# Mutating a helical minibinder against an AcrR family regulator

The binder covers a largely helical surface of an AcrR family transcriptional regulator from Lactobacillaceae, where exposed leucines lie among charged and polar side chains.

Target sequence: MSLEQYQLTDAKLVNHLFDLIEDGQKLESITVTQLCLKSGVSRKTFYRHYPSTQKIIEGFVNNSANEFIGILKETPVLCLNDFIDVFFKFWFDNKNRRRVLQNYELFSYTIHRLIVLKLLDIINLTESSNWQHLTLKQQSIFFEFCTGGLWSALNTQSMTITDLNANFVIKSLFQPNN

Starting binder, 75 residues: SNEEKLERLERELMSLFREVDRTLDNSDGLDPKEHRETMERLRELADEIEDTLAKIEDVEYEIARERRRRDDDDD

Modelled complex:
């Protein structure tokens, strides 16, 4: 099987899994047989790609988080407000991935920890005076809270004009008063 | 094997996160020089974590390629 054929089959498995989750089926209830039937892929071919349906989701989560981190590295993020803008812009533009990730932890342990490290770096280069009263450990705890809260807010709101208004409100909540 | 290499990389990744935790745990009472040095260390650790994730992705790709070859040989 060529790399192109492998990639096309992989896309079928991923997309049909997302369809099932978006239709309301829980990941743990989706069987390999069900996914194969929906995808038009044999069970033998499925196991060539993945050991389980859970690995499809883990791969997608990691790829989405890596893409987000790549955007953070390429975008001049100068403060927490810039991070919030990048966060909402990325996850709004990736609505279908967001819907899948609602039923699975958006940030695996690894990716979540890495994002918090990037926030620490950004804040201590640009807003250090606002955060000097906290140790780096205390800042990391706060940024874990921020990341979780942003994800929750994104997933409880419609992605329309209201999304823009929610971004403004969230920015006002995360502005320290010094 | 690639499976053994993946396990080693995953252990390395967890070791890096333990080092992040130790670094953060020791962040109380830092003077400005110590603060800067600690941030530089955390940056280095973040870079190592990214590199390790890239290696994990490469190994996972090779495992998928090996599965394709086995399946072709079985045909």
């Amino acid at each position: 099987m060529s790399l192109e054929q492998y990639q096309l089959t992989d896309a079928k498995l991923v997309n049909h899994l997302f369809d099932l989750i978006e239709d309301g089926q829980k990941l743990e209830s989706i069987t390999v047989t069900q996914l194969c039937l929906k995808s038009g892929v044999s069970r033998k071919t499925f196991y060539r790609h993945y050991p389980s349906t859970q690995k499809i989701i883990e791969g997608f989560v990691n790829n989405s988080a890596n893409e987000f981190i790549g955007i953070l590295k390429e975008t001049p993020v100068l403060c927490l407000n810039d991070f919030i803008d990048v966060f909402f812009k990325f996850w709004f533009d990736n609505k279908n991935r967001r819907r899948v990730l609602q039923n699975y932890e958006l940030f695996s342990y690894t990716i979540h920890r890495l994002i918090v490290l990037k926030l620490l770096d950004i804040i201590n280069l640009t807003e250090s005076s606002n955060w000097q009263h906290l140790t780096l450990k205390q800042q990391s705890i706060f940024f874990e809270f921020c990341t979780g809260g942003l994800w929750s807010a994104l997933n409880t709101q419609s992605m329309t004009i209201t999304d823009l208004n929610a971004n403004f409100v969230i920015k006002s909540l995360f502005q320290p008063n010094n | 094997s690639n499976e053994e290499k993946l396990e080693r990389l995953e252990r390395e990744l967890m070791s890096l996160f333990r080092e992040v935790d130790r670094t953060l745990d020791n962040s109380d009472g830092l003077d400005p020089k110590e603060h800067r040095e600690t941030m530089e260390r955390l940056r280095e650790l973040a870079d190592e974590i990214e590199d390790t994730l890239a290696k994990i992705e490469d190994v996972e790709y090779e495992i998928a390629r090996e599965r394709r070859r086995r399946d072709d040989d079985d045909d």

The binder's first helix runs across target Thr110, Arg113 and Leu117, its connecting loop meets Leu136 and Lys137, and its second helix returns past Asn124, Asp121 and Leu114. All structures and effects on binding described here are computed predictions, not measurements. Each design is compared with the parent sequence, meaning the best one so far.

## Ser27Leu + Ala46Val + Asp75Leu

With Ser27Leu + Ala46Val + Asp75Leu, the binder is predicted to be far poorer than the parent sequence. In the parent, loop residue Ser27 hydrogen-bonds to the target backbone at Leu136 and Lys137, Ala46 rests on target Leu117, and Asp75 pairs with target Lys44. The variant cannot be placed reliably, so the responsible mutation is unknown.

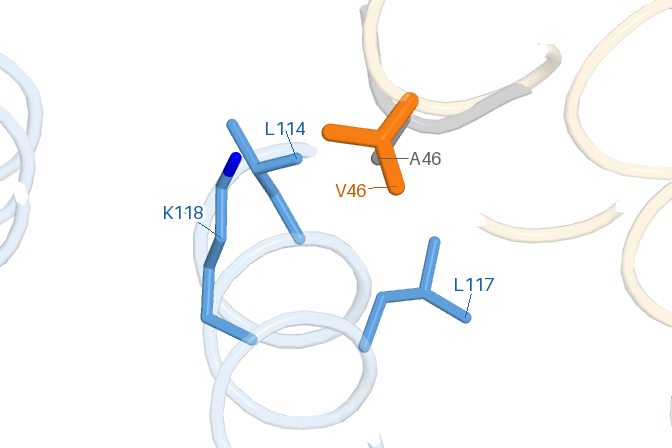
Ala46Val overlaid on the parent's pose, with the old side chain gray, the new one orange, and target Leu114, Leu117 and Lys118 blue. Throughout, dashed lines are the polar contacts of just the one model drawn; the text goes by what most predictions agree on, which may be fewer bonds.

## Phe17His

For Phe17His, the computed verdict is an improved binder. Both rings lie against target Tyr109, Thr110 and Arg113, but histidine adds a hydrogen bond to Thr110 and a backbone hydrogen bond with Arg113. A polar ring probably suits this partly polar patch better. His17 is carried forward.

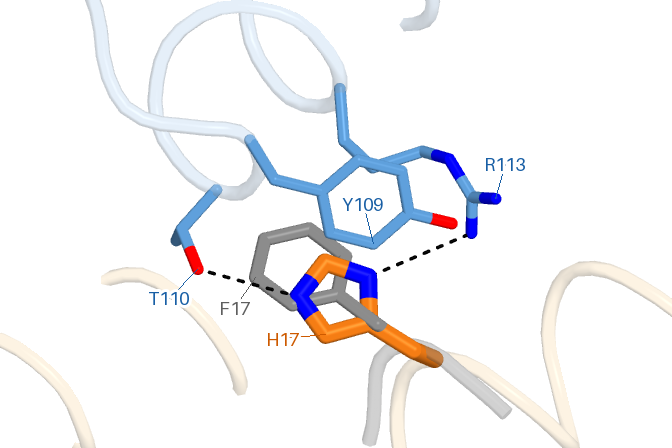
Phe17His beside target Tyr109, Thr110 and Arg113.

## Asp21Gly

When Asp21Gly is present, the binder's hold is expected to loosen greatly. Asp21 in the first helix forms a salt bridge with target Arg113, which glycine hardly reaches. Losing that charge pair is the likely cause, and glycine may also weaken the helix. Asp21 stays.

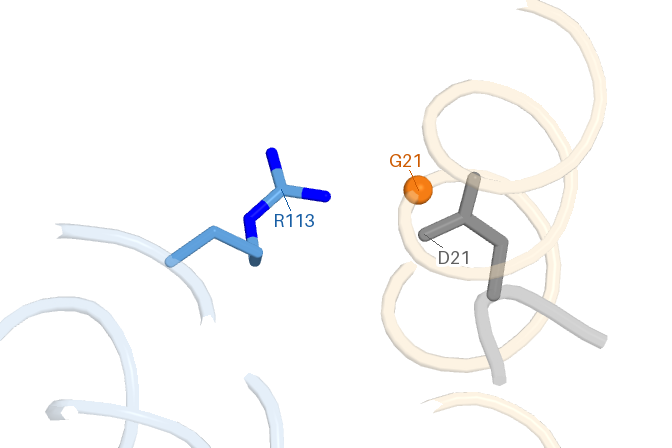
Asp21Gly beside target Arg113.

## Leu13Tyr

The predicted effect of Leu13Tyr is strongly detrimental. Leu13 only grazes target Thr110, whereas tyrosine presses against it and forms a hydrogen bond. Binder His17 loses its own bond to Thr110, suggesting that the new contact displaces a more useful one. Leu13 stays.

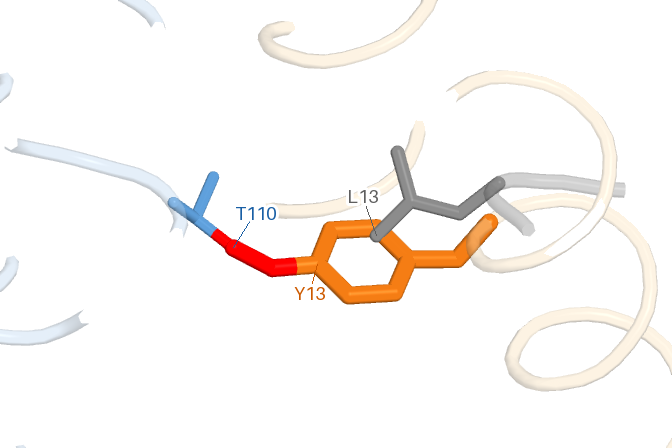
Leu13Tyr beside target Thr110.

## Val20Glu + Asp25Phe + Ile49Lys

Val20Glu + Asp25Phe + Ile49Lys gives a far poorer predicted binder and is dropped. In the parent sequence, Val20 touches target Arg113 and Leu117, Ile49 covers target Leu114, and Asp25 pairs with target Lys137. No dependable pose emerges, plausibly because two charges now face leucines while a salt bridge is removed.

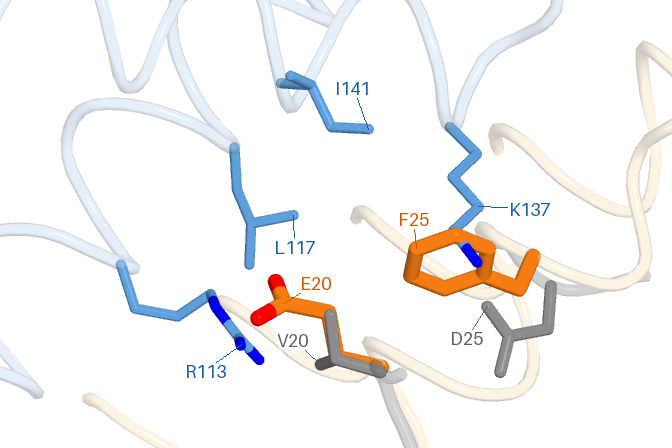
Asp25Phe and Val20Glu overlaid on the parent's pose, near target Arg113, Leu117 and Lys137.

## His17Gln + Met39Tyr + Arg43Glu + Ala46Glu

The modelled verdict on His17Gln + Met39Tyr + Arg43Glu + Ala46Glu is a severely impaired binder. The mutations replace the ring at target Thr110 and the methionine against target Leu120, Asn124 and Leu136. They also put acids opposite target Asp121 and Leu117. Repulsion and charge burial are reasonable suspects, but there is no trustworthy pose to check. None is kept.

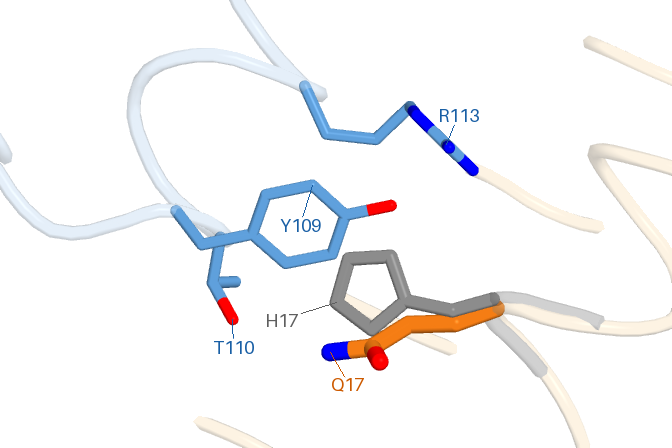
His17Gln overlaid on the parent's pose, near target Tyr109, Thr110 and Arg113.

## Arg67Ile

With Arg67Ile present, the binder's hold is expected to stay about the same. Neither side chain, late in the second helix, makes a lasting contact with the target, which probably explains the indifference despite some contact changes elsewhere. The parent sequence stands.

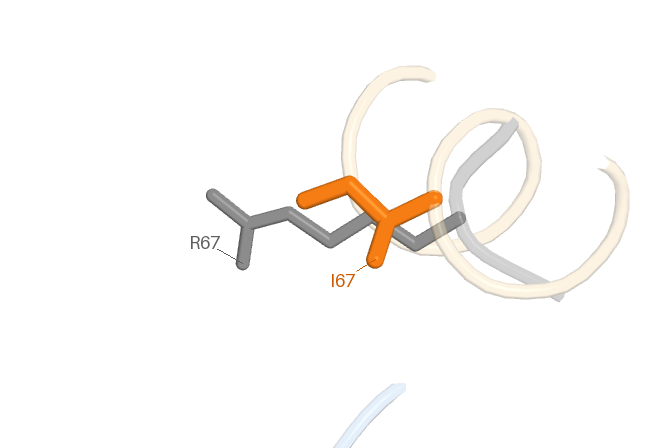
Arg67Ile with the old binder overlaid on the new pose and no target residue close enough to draw.

## Leu13Phe + Glu57Phe + Arg68Val

The computed effect of Leu13Phe + Glu57Phe + Arg68Val is detrimental. Phe13 leans on target Thr110, and position 57 trades a hydrogen bond to target Asn66 for contact with Gly59 and Asn62. Position 68 moves from target Tyr6 and Arg48 to Tyr47 and Pro51, while binder Asp72 loses its salt bridge to Arg48. The new packing may not repay the lost polar bonds, and the set is dropped.

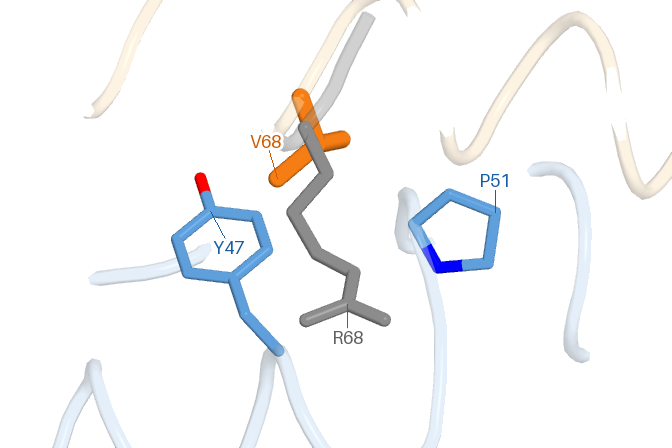
Arg68Val near target Tyr47 and Pro51, with the old binder overlaid on the new pose.

## Leu24Ile

Leu24Ile is predicted to bind more poorly than the parent sequence. Near the end of the first helix, Leu24 touches target Leu136, Lys137 and Ser140. Isoleucine misses Leu136, and binder His35 and Thr38 lose it too. Branching closer to the backbone may unsettle this corner, and Leu24 stays.

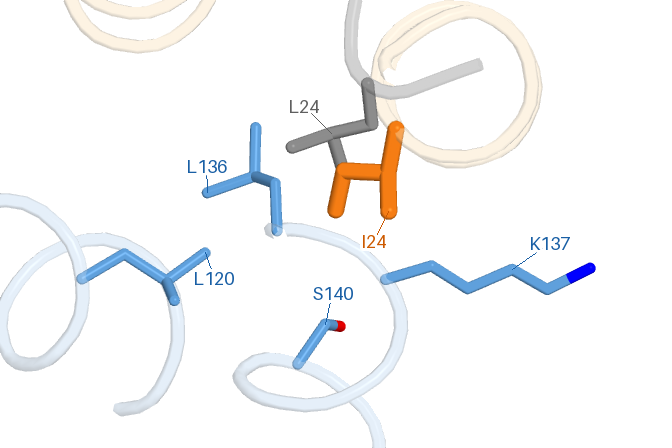
Leu24Ile among target Leu120, Leu136, Lys137 and Ser140.

## Leu24Ala

For Leu24Ala, the predicted verdict is a greatly impaired binder, and it is not kept. The variant has no reliable placement. A methyl group is probably too short to fill the space leucine occupies beside target Leu136, Lys137 and Ser140.

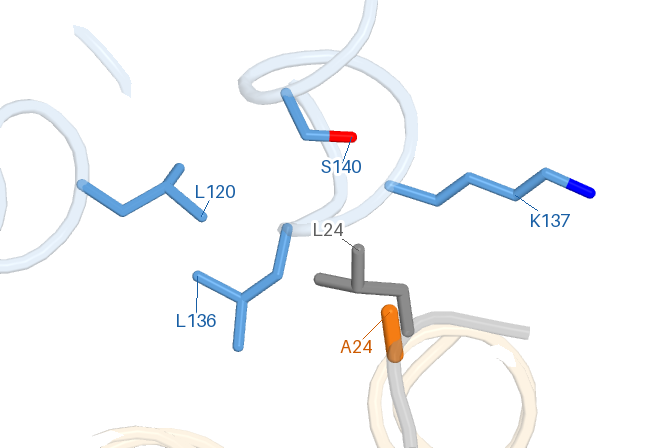
Leu24Ala overlaid on the parent's pose, among target Leu120, Leu136, Lys137 and Ser140.

## Leu24Phe + Glu50Gln + Asp71Gln + Asp72Glu

Given Leu24Phe + Glu50Gln + Asp71Gln + Asp72Glu, the modelled hold is about unchanged. Phe24 retains leucine's contacts and adds target Leu117 and Leu120. Gln50 turns a salt bridge with target Lys73 into a hydrogen bond, and positions 71 and 72 let go of target Arg48. Gains and losses may cancel, or each may matter little. The parent sequence stands.

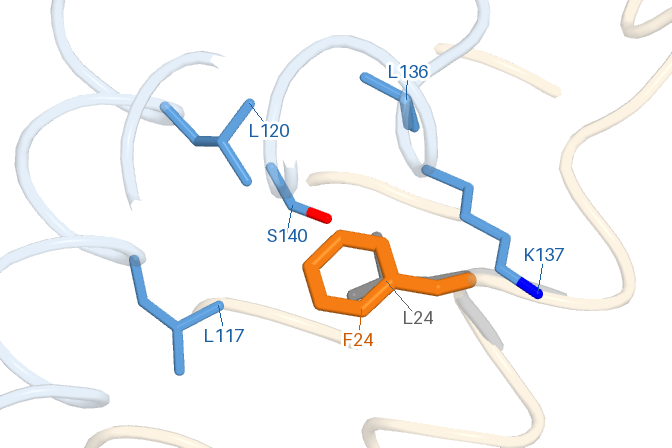
Leu24Phe among target Leu117, Leu120, Leu136, Lys137 and Ser140.

## His17Trp + His35Ile + Asp75Glu

The predicted effect of His17Trp + His35Ile + Asp75Glu is strongly detrimental. Trp17 reaches target Leu114 and Leu117 but lacks histidine's hydrogen bonds. Ile35 gives up the bond to target Asn124, and Glu75 the salt bridges to target Lys44 and Arg48. The binder shifts, perhaps from added bulk and lost polar anchors together. The set is dropped.

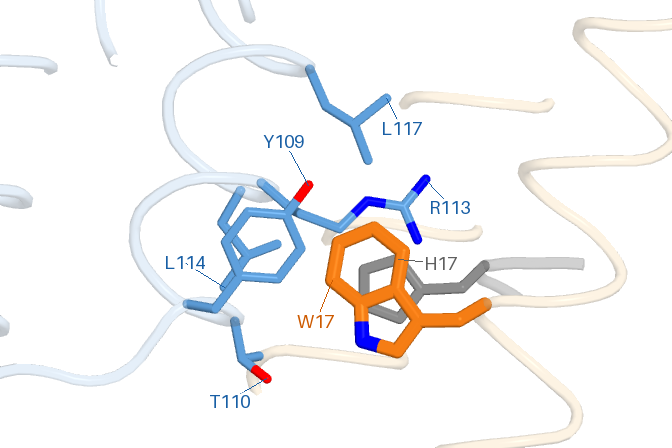
His17Trp beside target Tyr109, Thr110, Arg113, Leu114 and Leu117.

## Ser27Ala + Glu57Phe + Glu60Met

Ser27Ala + Glu57Phe + Glu60Met gives a far better predicted binder. The pose shifts, and binder position 57 leaves target Asn66 to settle against target Ile57, Glu58, Val61 and Phe107. Met60 reaches target Gln54 and Phe107, where glutamate had no stable partner. Ala27 still touches target Leu136 and bonds backbone to backbone with Lys137.

Covering the hydrophobic patch around Phe107 probably drives the gain. However, Phe57 also appeared in an earlier, poorer design, where it sat elsewhere, so the credit belongs to the combination. All three mutations are carried forward.

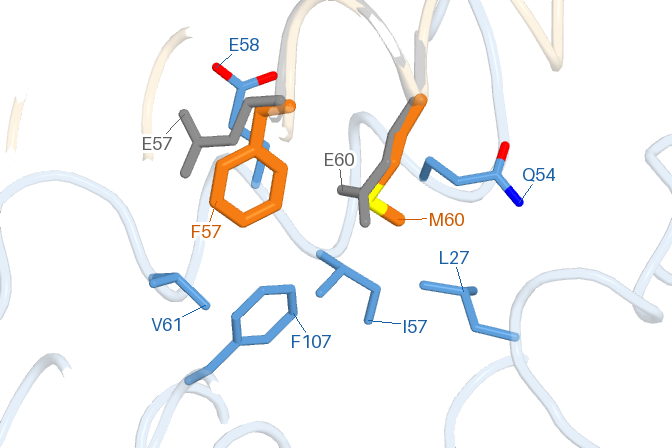
Glu57Phe and Glu60Met near target Gln54, Ile57, Val61 and Phe107, with the old binder overlaid on the new pose.

## Glu10Met + Leu13Phe + Leu24Lys + Asp75Glu

The computed verdict on Glu10Met + Leu13Phe + Leu24Lys + Asp75Glu is a severely impaired binder. Lys24 gains a salt bridge to target Glu144, and Phe13 keeps leucine's partners, but Met10 loses target Leu106 and Glu75 loses target Arg43. The binder shifts and sheds other first-helix contacts, which may outweigh the new charge pair. None is kept.

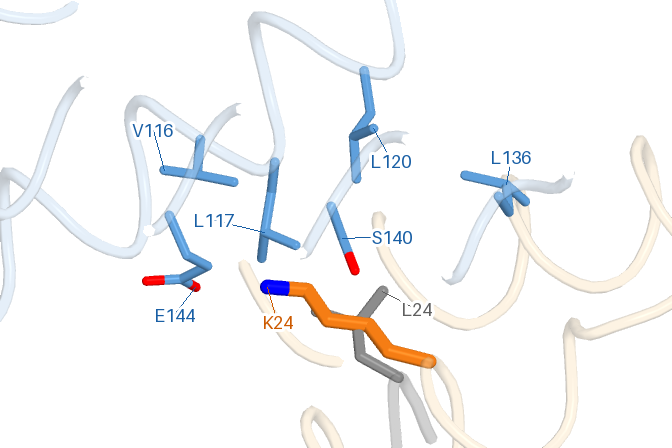
Leu24Lys near target Leu120, Leu136, Ser140 and Glu144.

## Leu24Ile + Met39His + Tyr61Val + Asp75Trp

With Leu24Ile + Met39His + Tyr61Val + Asp75Trp, the hold is expected to loosen. Ile24 adds contact with target Leu136 and Lys137, but His39 loses target Asp121 and Leu136. Val61 gives up target Pro51, and Trp75 forfeits the salt bridge to target Arg43. These scattered losses seem to dominate, and the parent sequence stands.

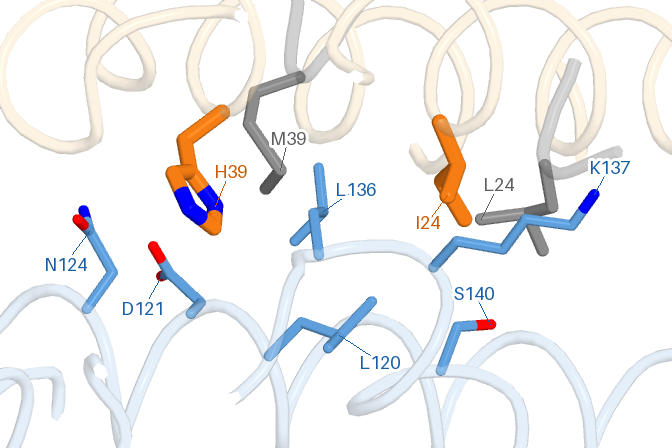
Met39His and Leu24Ile near target Asp121, Asn124, Leu136 and Lys137.

## Arg22Glu + Tyr61Glu + Arg67Gln + Arg68Asp

The modelled effect of Arg22Glu + Tyr61Glu + Arg67Gln + Arg68Asp is favorable. Where Arg68 lay against target Tyr47, Asp68 hydrogen-bonds to target Thr31, Thr33 and the Val32 backbone, and pairs with target Arg43. Glu61 leaves target Pro51 to bond with Ser52, beside Lys55. Gln67 trades a bond to the target's Glu28 backbone for contact with Thr31, and position 22 remains unengaged.

Acidic side chains plausibly suit this region of hydrogen-bond donors and positive charges, although no mutation is tested alone. All four are carried forward.

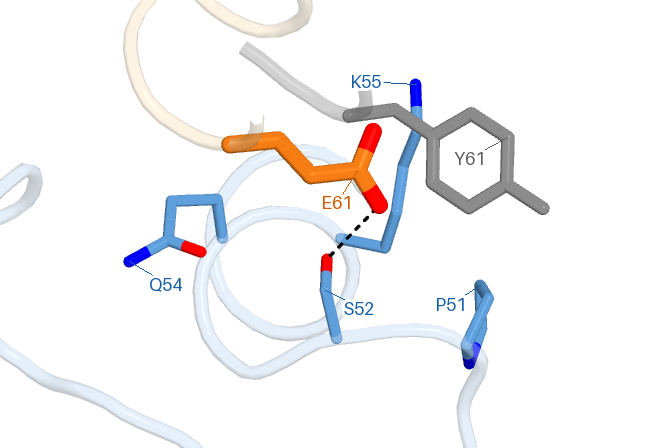
Tyr61Glu beside target Pro51, Ser52, Gln54 and Lys55.

## Leu13Lys + His35Phe + Asp68Trp

Leu13Lys + His35Phe + Asp68Trp is predicted to bind far more poorly than the parent sequence. Position 13 moves from target Leu106 to Thr110, and Phe35 cannot hydrogen-bond to target Asn124. Trp68 abandons aspartate's entire network and merely brushes target Arg48. The pose shifts, probably reflecting the lost polar anchors, and the set is dropped.

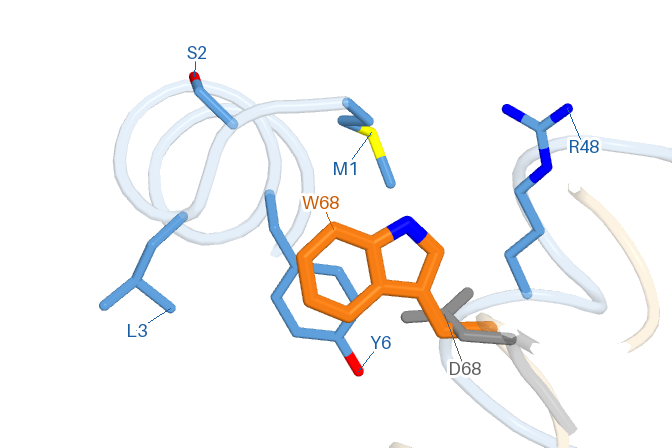
Asp68Trp near target Met1, Tyr6 and Arg48, with the old binder overlaid on the new pose.

## Leu24Phe

For Leu24Phe alone, the predicted verdict is an equivalent binder. The ring keeps leucine's contact with target Ser140 and adds Leu117 and Leu120, while binder Asp25 loses its salt bridge to target Lys137. The two changes may offset each other, and Leu24 stays.

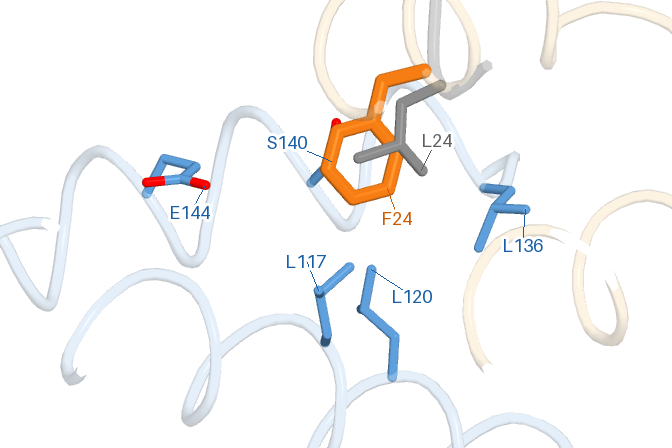
Leu24Phe among target Leu117, Leu120, Leu136, Ser140 and Glu144.

## The resulting binder and what the target favors

The best design carries Phe17His + Arg22Glu + Ser27Ala + Glu57Phe + Glu60Met + Tyr61Glu + Arg67Gln + Arg68Asp. It is predicted to bind far better than the start, with a confidently modelled interface.

Final sequence: SNEEKLERLERELMSLHREVDETLDNADGLDPKEHRETMERLRELADEIEDTLAKIFDVMEEIAREQDRRDDDDD

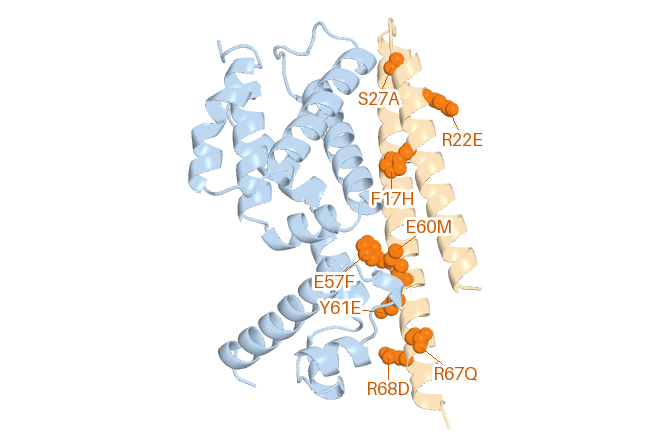
The final complex, with the target pale blue, the binder pale orange and side chains that differ from the start as orange spheres.

Single mutations give the clearest guidance. The predictions favor histidine at binder position 17 against target Thr110 and Arg113, aspartate at 21 to pair with Arg113, and leucine or phenylalanine at 24.

Evidence for the second helix comes from combinations and is less certain. It favors hydrophobic residues at 57 and 60 over target Phe107, and acids at 61 and 68 facing target Ser52, Thr31, Thr33 and Arg43. The best design also retains His35 bonded to target Asn124, Met39 against target Leu136, and binder Arg43 paired with target Asp121.

The predictions disfavor glycine at 21, alanine or isoleucine at 24, and tyrosine at 13, a position where every design replacing leucine fares worse. Designs that put charges at 20, 46 or 49, opposite target Leu114 and Leu117, also fare badly. Extra contacts appear to offer little when they cost established hydrogen bonds or salt bridges.